# Minibinder edits against a Hexacorallia BEN domain-containing protein

Target, a BEN domain-containing protein from Hexacorallia: MIAAKRKVLPSDKFGETRSSNQKEAAIKFPRKQHCTRCDSLLAEMNELKAANTLLTNQLNQYRSGTTDAEAPRPGKVPKAIAEQHQMIELCPGKRVYVYESHITKAHTKKTATATACFLLSCFYKDAELIGKSLTEKNGKPCLDVDIIESILSFIRKRFNGISNSPVCIALRNKITCLEACALKKQGQ

Starting binder, 67 residues: SYFERQLRRLKREARRAKSMRTAIRIAREIRRLFERVMRETVDEDERGLPLLEEINSFNTRYLARLQ

Co-folded model of the target and the binder:
């Protein structure tokens, strides 16, 4: 009996890396023991699995509708695309993504309100904020609730025990200031 | 269409494969079909994306089943 048991590597479920569980019955072929060709075929199979992962990434990039492969903006980015571009969730499990540099810069802010206003500017351009509200009131279009809740959760976690009210007031004031500036430009 | 017929043929060959060498060759051909469809149809034919998803899904499952 050969002592090959000491070289038994656990065969894991390699090849299920990115998708939900799609397991079907394994396909087994007759094999020849102690065959150099069998080892070569295993290496080729592993190469094909790695190449297939790259093609899956290409498909996900195309599926995002990005034809020139620009980096996605922070926000509700599909998970596969966010992972491809090394984005991270602002708050774990909430599927609102930013870049690590945004987190680093957010941590340089000294107050909750400055942090929140900075994060809002990561998700929205100034022009996109004009005419918007944080809630669906007064007939105005509402900002994405998942994005706002992610900002508020980040602030509460970093500035222990702060209430949402002063943060929301600061965000509304930012929008109001942008609207006021836009009206001054039109008044000329 | 031509690409759909080729995928159907490759799926049949995959079901009938009797050796690992044959299975690996088929998986390689499915990959090349994906690359050709991506190059030739996706930007110009809205039906290209569903076909790419089908090819990728099949080959991902096929490769995962090979042992």

The site comprised a helical stretch of the target, roughly L41 to T66, and a loop from E24 to R31. The binder's second and third helices lay along the helical stretch, and its C-terminal tail met the loop. All structures and all verdicts on binding were computed, not measured. Each mutant was compared with the baseline, the best design up to that point.

## The helical face and the tail

The first mutant, R to F at position 31 with F to V at position 34, seemed to diminish predicted affinity. Both original residues, on the binder's second helix, had packed against target L55, and R31 also reached A51. The mutant had no reliable pose. Valine may have been too short, or phenylalanine a poor substitute for a flexible arginine, but the edits were not separated.

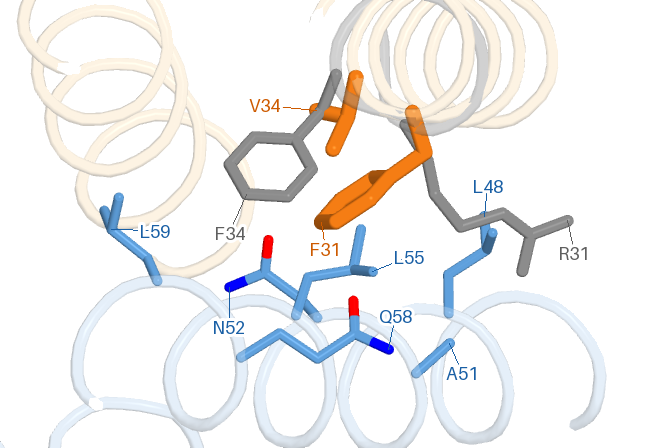
Binder R to F at position 31 and F to V at position 34, near target A51 and L55, with old side chains gray, new ones orange and target residues blue. Only one of the repeated predictions is pictured each time, with dashes for its possible hydrogen bonds; the text counts only contacts that most of the models share.

The short version for Q to Y at position 67: likely worse binding. The binder's terminal glutamine had rested against target A26 and K28. With tyrosine the complex could not be placed confidently, leaving no contacts to explain the loss.

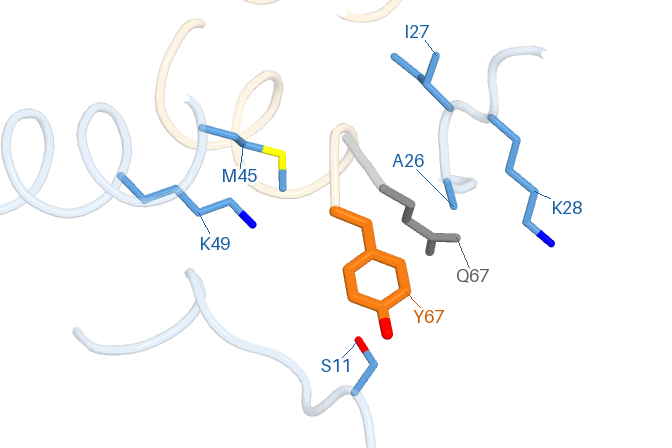
Q to Y at binder position 67, near target A26, I27 and K28.

Grafting L to F at position 52 onto the baseline greatly loosened its predicted grip. This third-helix leucine had only grazed target L59, and no dependable pose emerged for the mutant. A rigid ring may have crowded the helices.

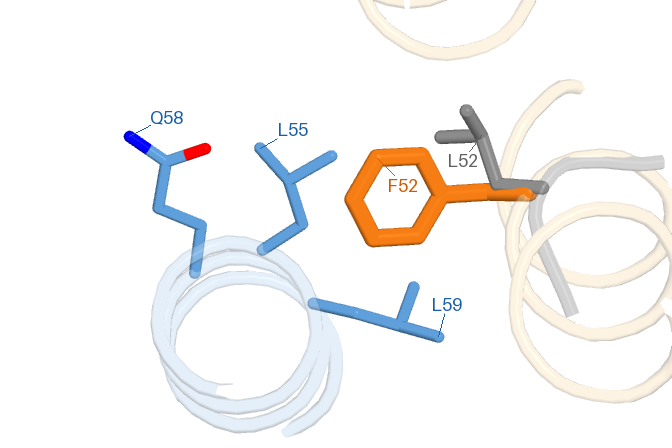
L to F at binder position 52, near target L55, Q58 and L59.

## Around target Y62 and the target loop

Introducing M to F at position 38 and E to H at position 46 raised predicted affinity. Binder M38, on the second helix, had packed on target Y62, while E46, in the following loop, had made no lasting contact. In a shifted pose, F38 covered both target Q58 and Y62, and H46 packed on that tyrosine and hydrogen-bonded to its backbone. Two rings around an aromatic side chain plausibly buried it better, though neither edit could be credited alone. This pair became the baseline.

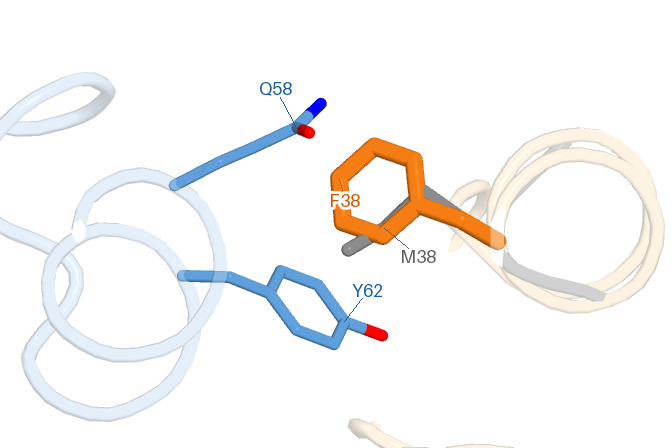
M to F at binder position 38, with target Q58 and Y62.

Next came Q to Y at position 67 on this new baseline, giving a binder predicted to be looser. The glutamine had packed on target A26 and K28 and paired backbones with I27. Tyrosine turned instead to target L42, M45 and K49. As the pose moved, binder N59 gained a hydrogen bond to target N52, but binder R61 lost its salt bridge to E24. The new hydrophobic contacts apparently did not repay leaving the loop.

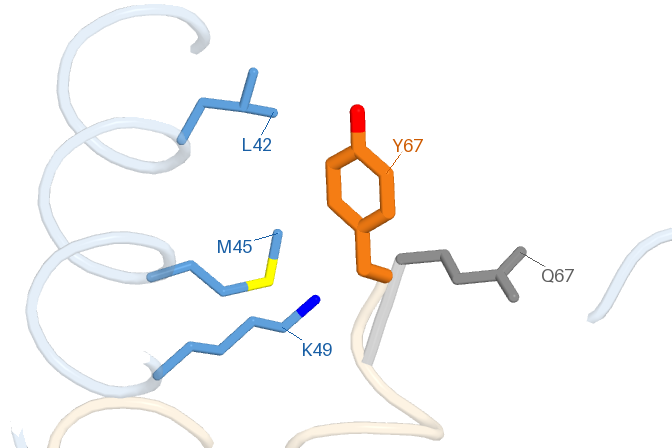
Q to Y at binder position 67, with target L42, M45 and K49.

Modelling suggested that S to F at position 19 with Q to H at position 67 hindered recognition. Binder S19, just before the second helix, had brushed target F29, whereas phenylalanine found no steady partner. H67 gave up the loop contacts and only skimmed target M45. The pose shifted, also separating binder R61 from target E24 and binder R65 from I27. Again, detachment from the loop was a plausible cause.

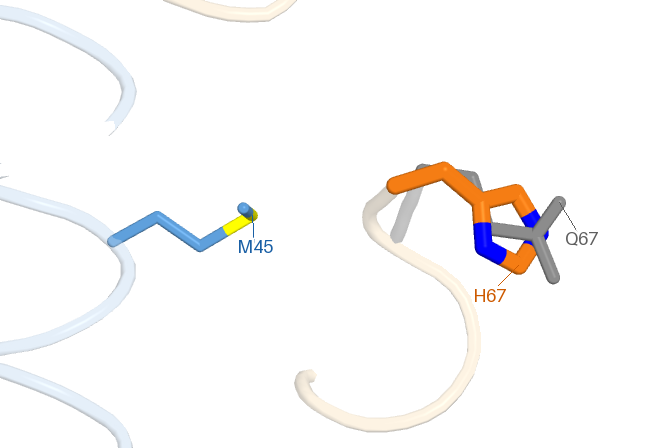
Q to H at binder position 67, with target M45.

## The third helix

L to W at position 63 seemed to diminish predicted affinity sharply. The binder's leucine had nestled among target L48, K49 and N52. Tryptophan yielded no trustworthy pose, perhaps because that space could not hold its double ring.

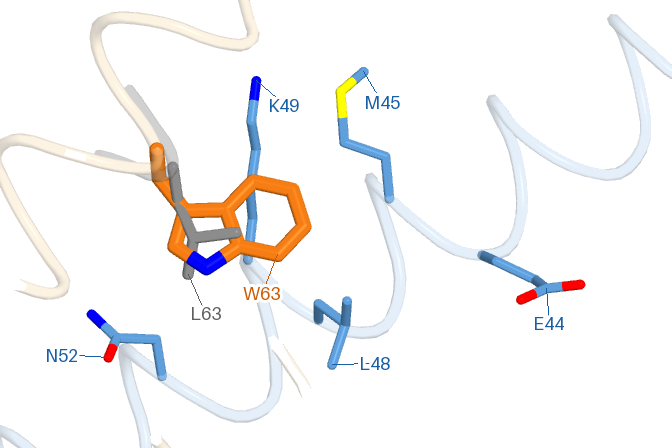
L to W at binder position 63, near target L48, K49 and N52.

For L to M at position 52 with R to H at position 61, the short version was likely worse binding. Binder L52 by now packed on target Y62, as did methionine. The shorter, mostly neutral histidine lost the packing and salt bridge that R61 had made with target E24. Binder V42 also slipped off target Y62 in the altered pose, so the salt bridge was only one candidate explanation.

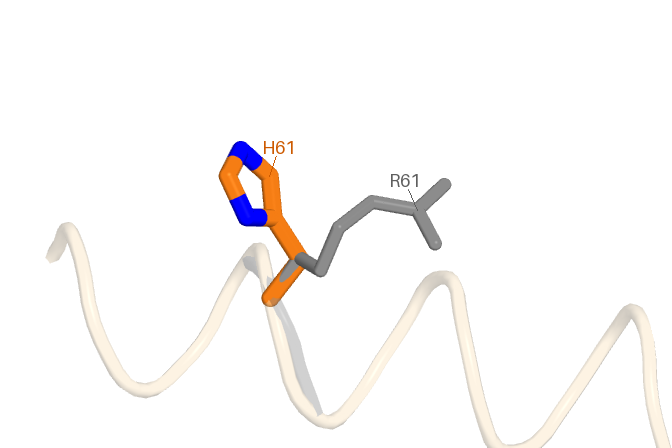
R to H at binder position 61, with no target residue near enough to draw.

## The patch around target F29

Adding M to A at position 20 to the baseline improved its predicted grip. At the start of the binder's second helix, methionine had touched target F29, L41 and M45; alanine kept only F29. The pose shifted, bringing binder A23 onto target I27, I24 onto F29 and A27 onto L48. Removing bulk probably let the helix settle closer to the loop. The gain came even though binder R21 left target L41, R28 left L48, and R61 lost its salt bridge to E24, so that bridge was dispensable here. A20 was carried forward.

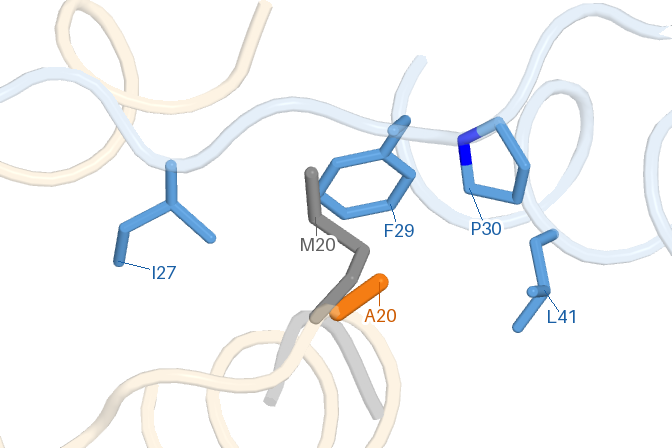
M to A at binder position 20, with target I27, F29, P30 and L41.

Introducing I to L at position 24 with Q to Y at position 67 raised predicted affinity. Binder L24, on the second helix, kept target F29, L41 and E44 but traded L48 for M45. Y67 lost the glutamine's hydrogen bond to target K28, yet packed along A26, I27 and K28. It retained backbone bonds to target I27 and R31 and added one to F29.

Elsewhere, binder R28 regained target L48, H46 reached T66 and N56 bonded to N52, while binder A27 and Y62 lost their packing on L48 and I27. Tyrosine had fared worse twice on its own, so A20 or L24 may have let it stay on the loop, although its own contribution was not isolated. Both edits joined the baseline.

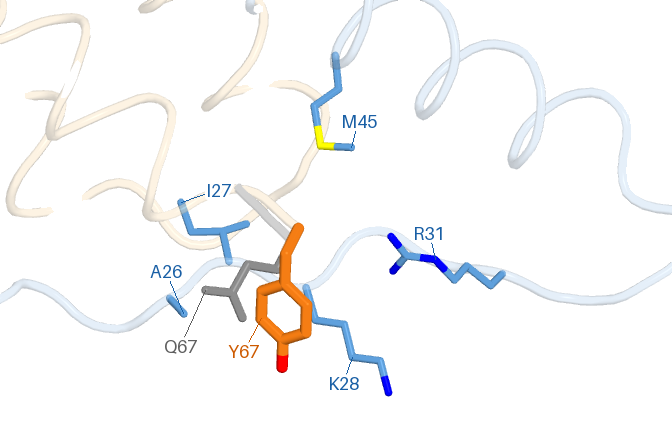
Q to Y at binder position 67, with target A26, I27, K28 and R31.

## Packing and polar contacts across the site

The mutant combining A to M at position 23 with L to E at position 63 was predicted to bind far more loosely. Binder A23 had sat against target I27, and L63 among L48, K49 and N52. No convincing pose remained. Methionine may have crowded the loop, or glutamate may have put a charge where hydrophobic packing was needed, despite the nearby lysine.

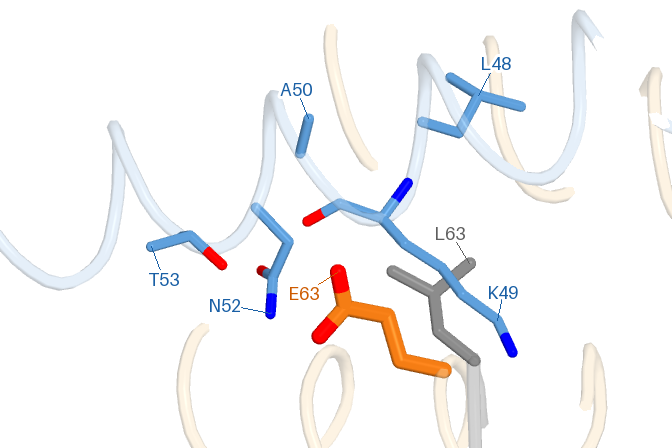
L to E at binder position 63, near target L48, K49 and N52.

Modelling suggested that H to Q at position 46 with Y to D at position 67 severely hindered recognition. Binder Q46 still packed on target Y62 and bonded to its backbone, but lost a second hydrogen bond there and the contact with T66. D67 shed all of tyrosine's packing and backbone bonds on the loop, merely grazing target R31, M45 and K49. The pose moved, and binder N56 and N59 both let go of target N52. The tail looked like the larger loss, though that was an inference from a paired edit.

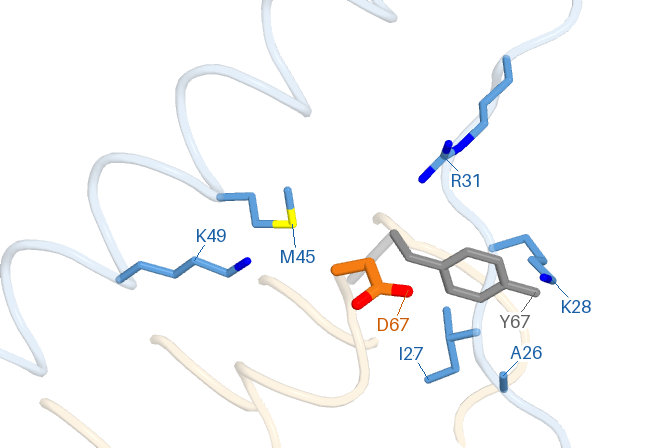
Y to D at binder position 67, with target A26, I27, K28, R31, M45 and K49.

N to K at position 59 seemed to diminish predicted affinity. Lysine preserved this third-helix position's hydrogen bond to target N52, but the pose shifted. Binder N56 lost its bond to N52 and its packing on T56, and binder E53 came off target L59. New packing by binder E35 on target L55 and binder L52 on target L59 apparently fell short. The longer side chain may have disturbed a compact polar network.

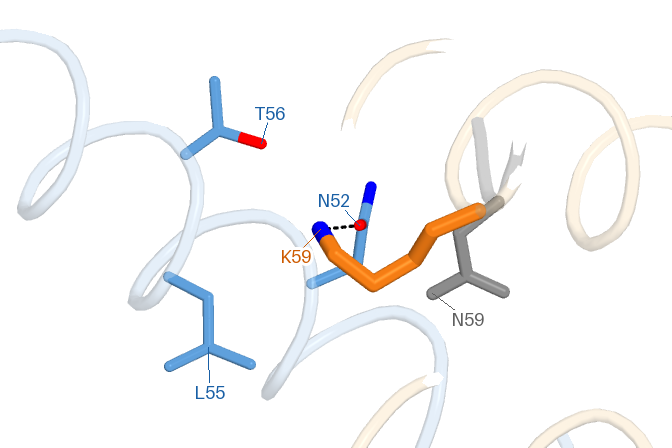
N to K at binder position 59, with target N52, L55 and T56.

The short version for A to V at position 23 with E to D at position 53: likely much worse binding. Binder A23 had touched target I27, while E53, on the third helix, had packed on target L59 and formed a salt bridge with R63. The mutant could not be posed reliably. Aspartate keeps the charge but has less reach, and valine adds branched bulk; both also suit helices less well, so either could have been responsible.

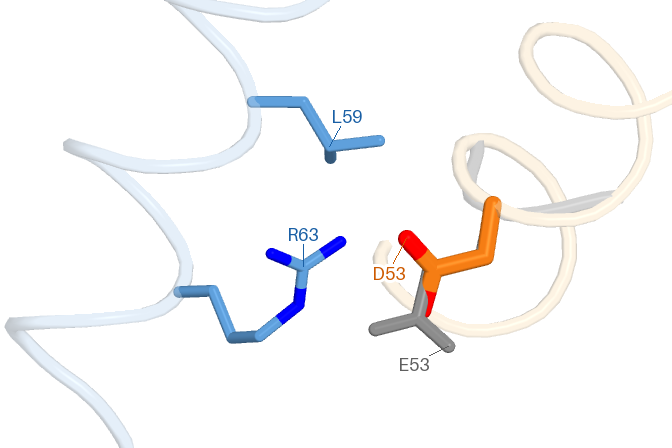
E to D at binder position 53, near target L59 and R63.

Grafting A to G at position 17 onto the baseline left its predicted grip about unchanged. Both residues, in the binder's first loop, only brushed target I27. Binder R15 lost its packing on target E24 and R65 its salt bridge to it, at no evident cost. The baseline kept alanine.

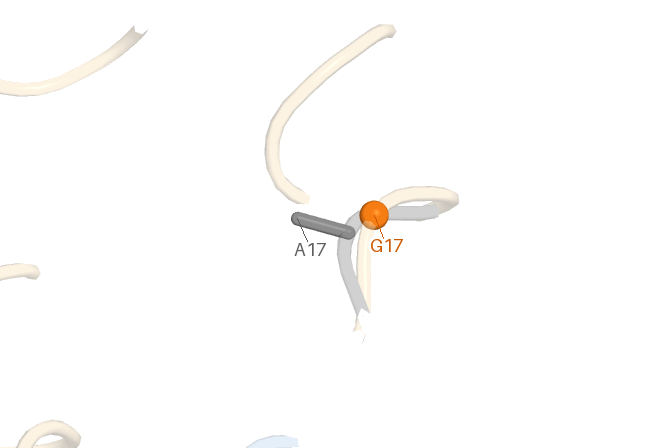
A to G at binder position 17, with no target residue near enough to draw.

## The whole interface

The best design carried A20, L24, F38, H46 and Y67. It was predicted to bind far better than the starting binder, with a confidently modelled interface.

Final binder: SYFERQLRRLKREARRAKSARTALRIAREIRRLFERVFRETVDEDHRGLPLLEEINSFNTRYLARLY

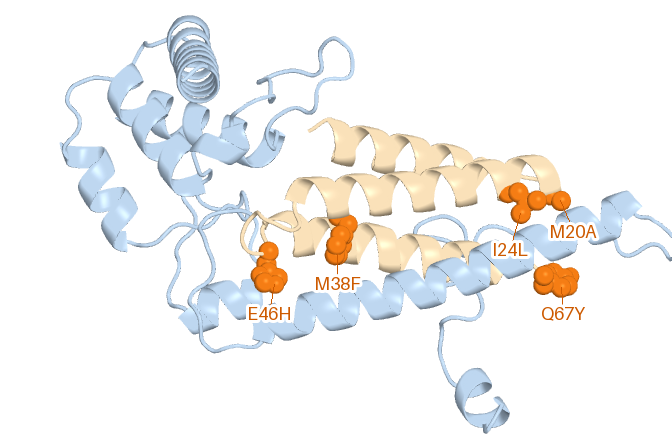
The final complex, with the target pale blue, the binder pale orange and side chains that differ from the start as orange spheres.

The predictions favored a binder that held both ends of the site. Around target Y62, they favored the rings of binder F38 and H46 as a pair. Near target I27 and F29, they favored alanine at binder position 20, alongside A23 and L24, with the tail paired to the loop's backbone. Y67 belonged to a better design only in the company of A20 and L24.

Between those ends, the favored design kept hydrophobic packing from binder F34 and L63, compact asparagines at positions 56 and 59 facing target N52, and binder E53 reaching target R63. Salt bridges to target E24 looked less important. The predictions argued against large aromatics at binder positions 52 and 63, lysine at 59, and edits that pulled the tail off the loop. Larger residues at 23, glutamate at 63 and aspartate at 53 or 67 also looked risky, although each was tried only with another edit.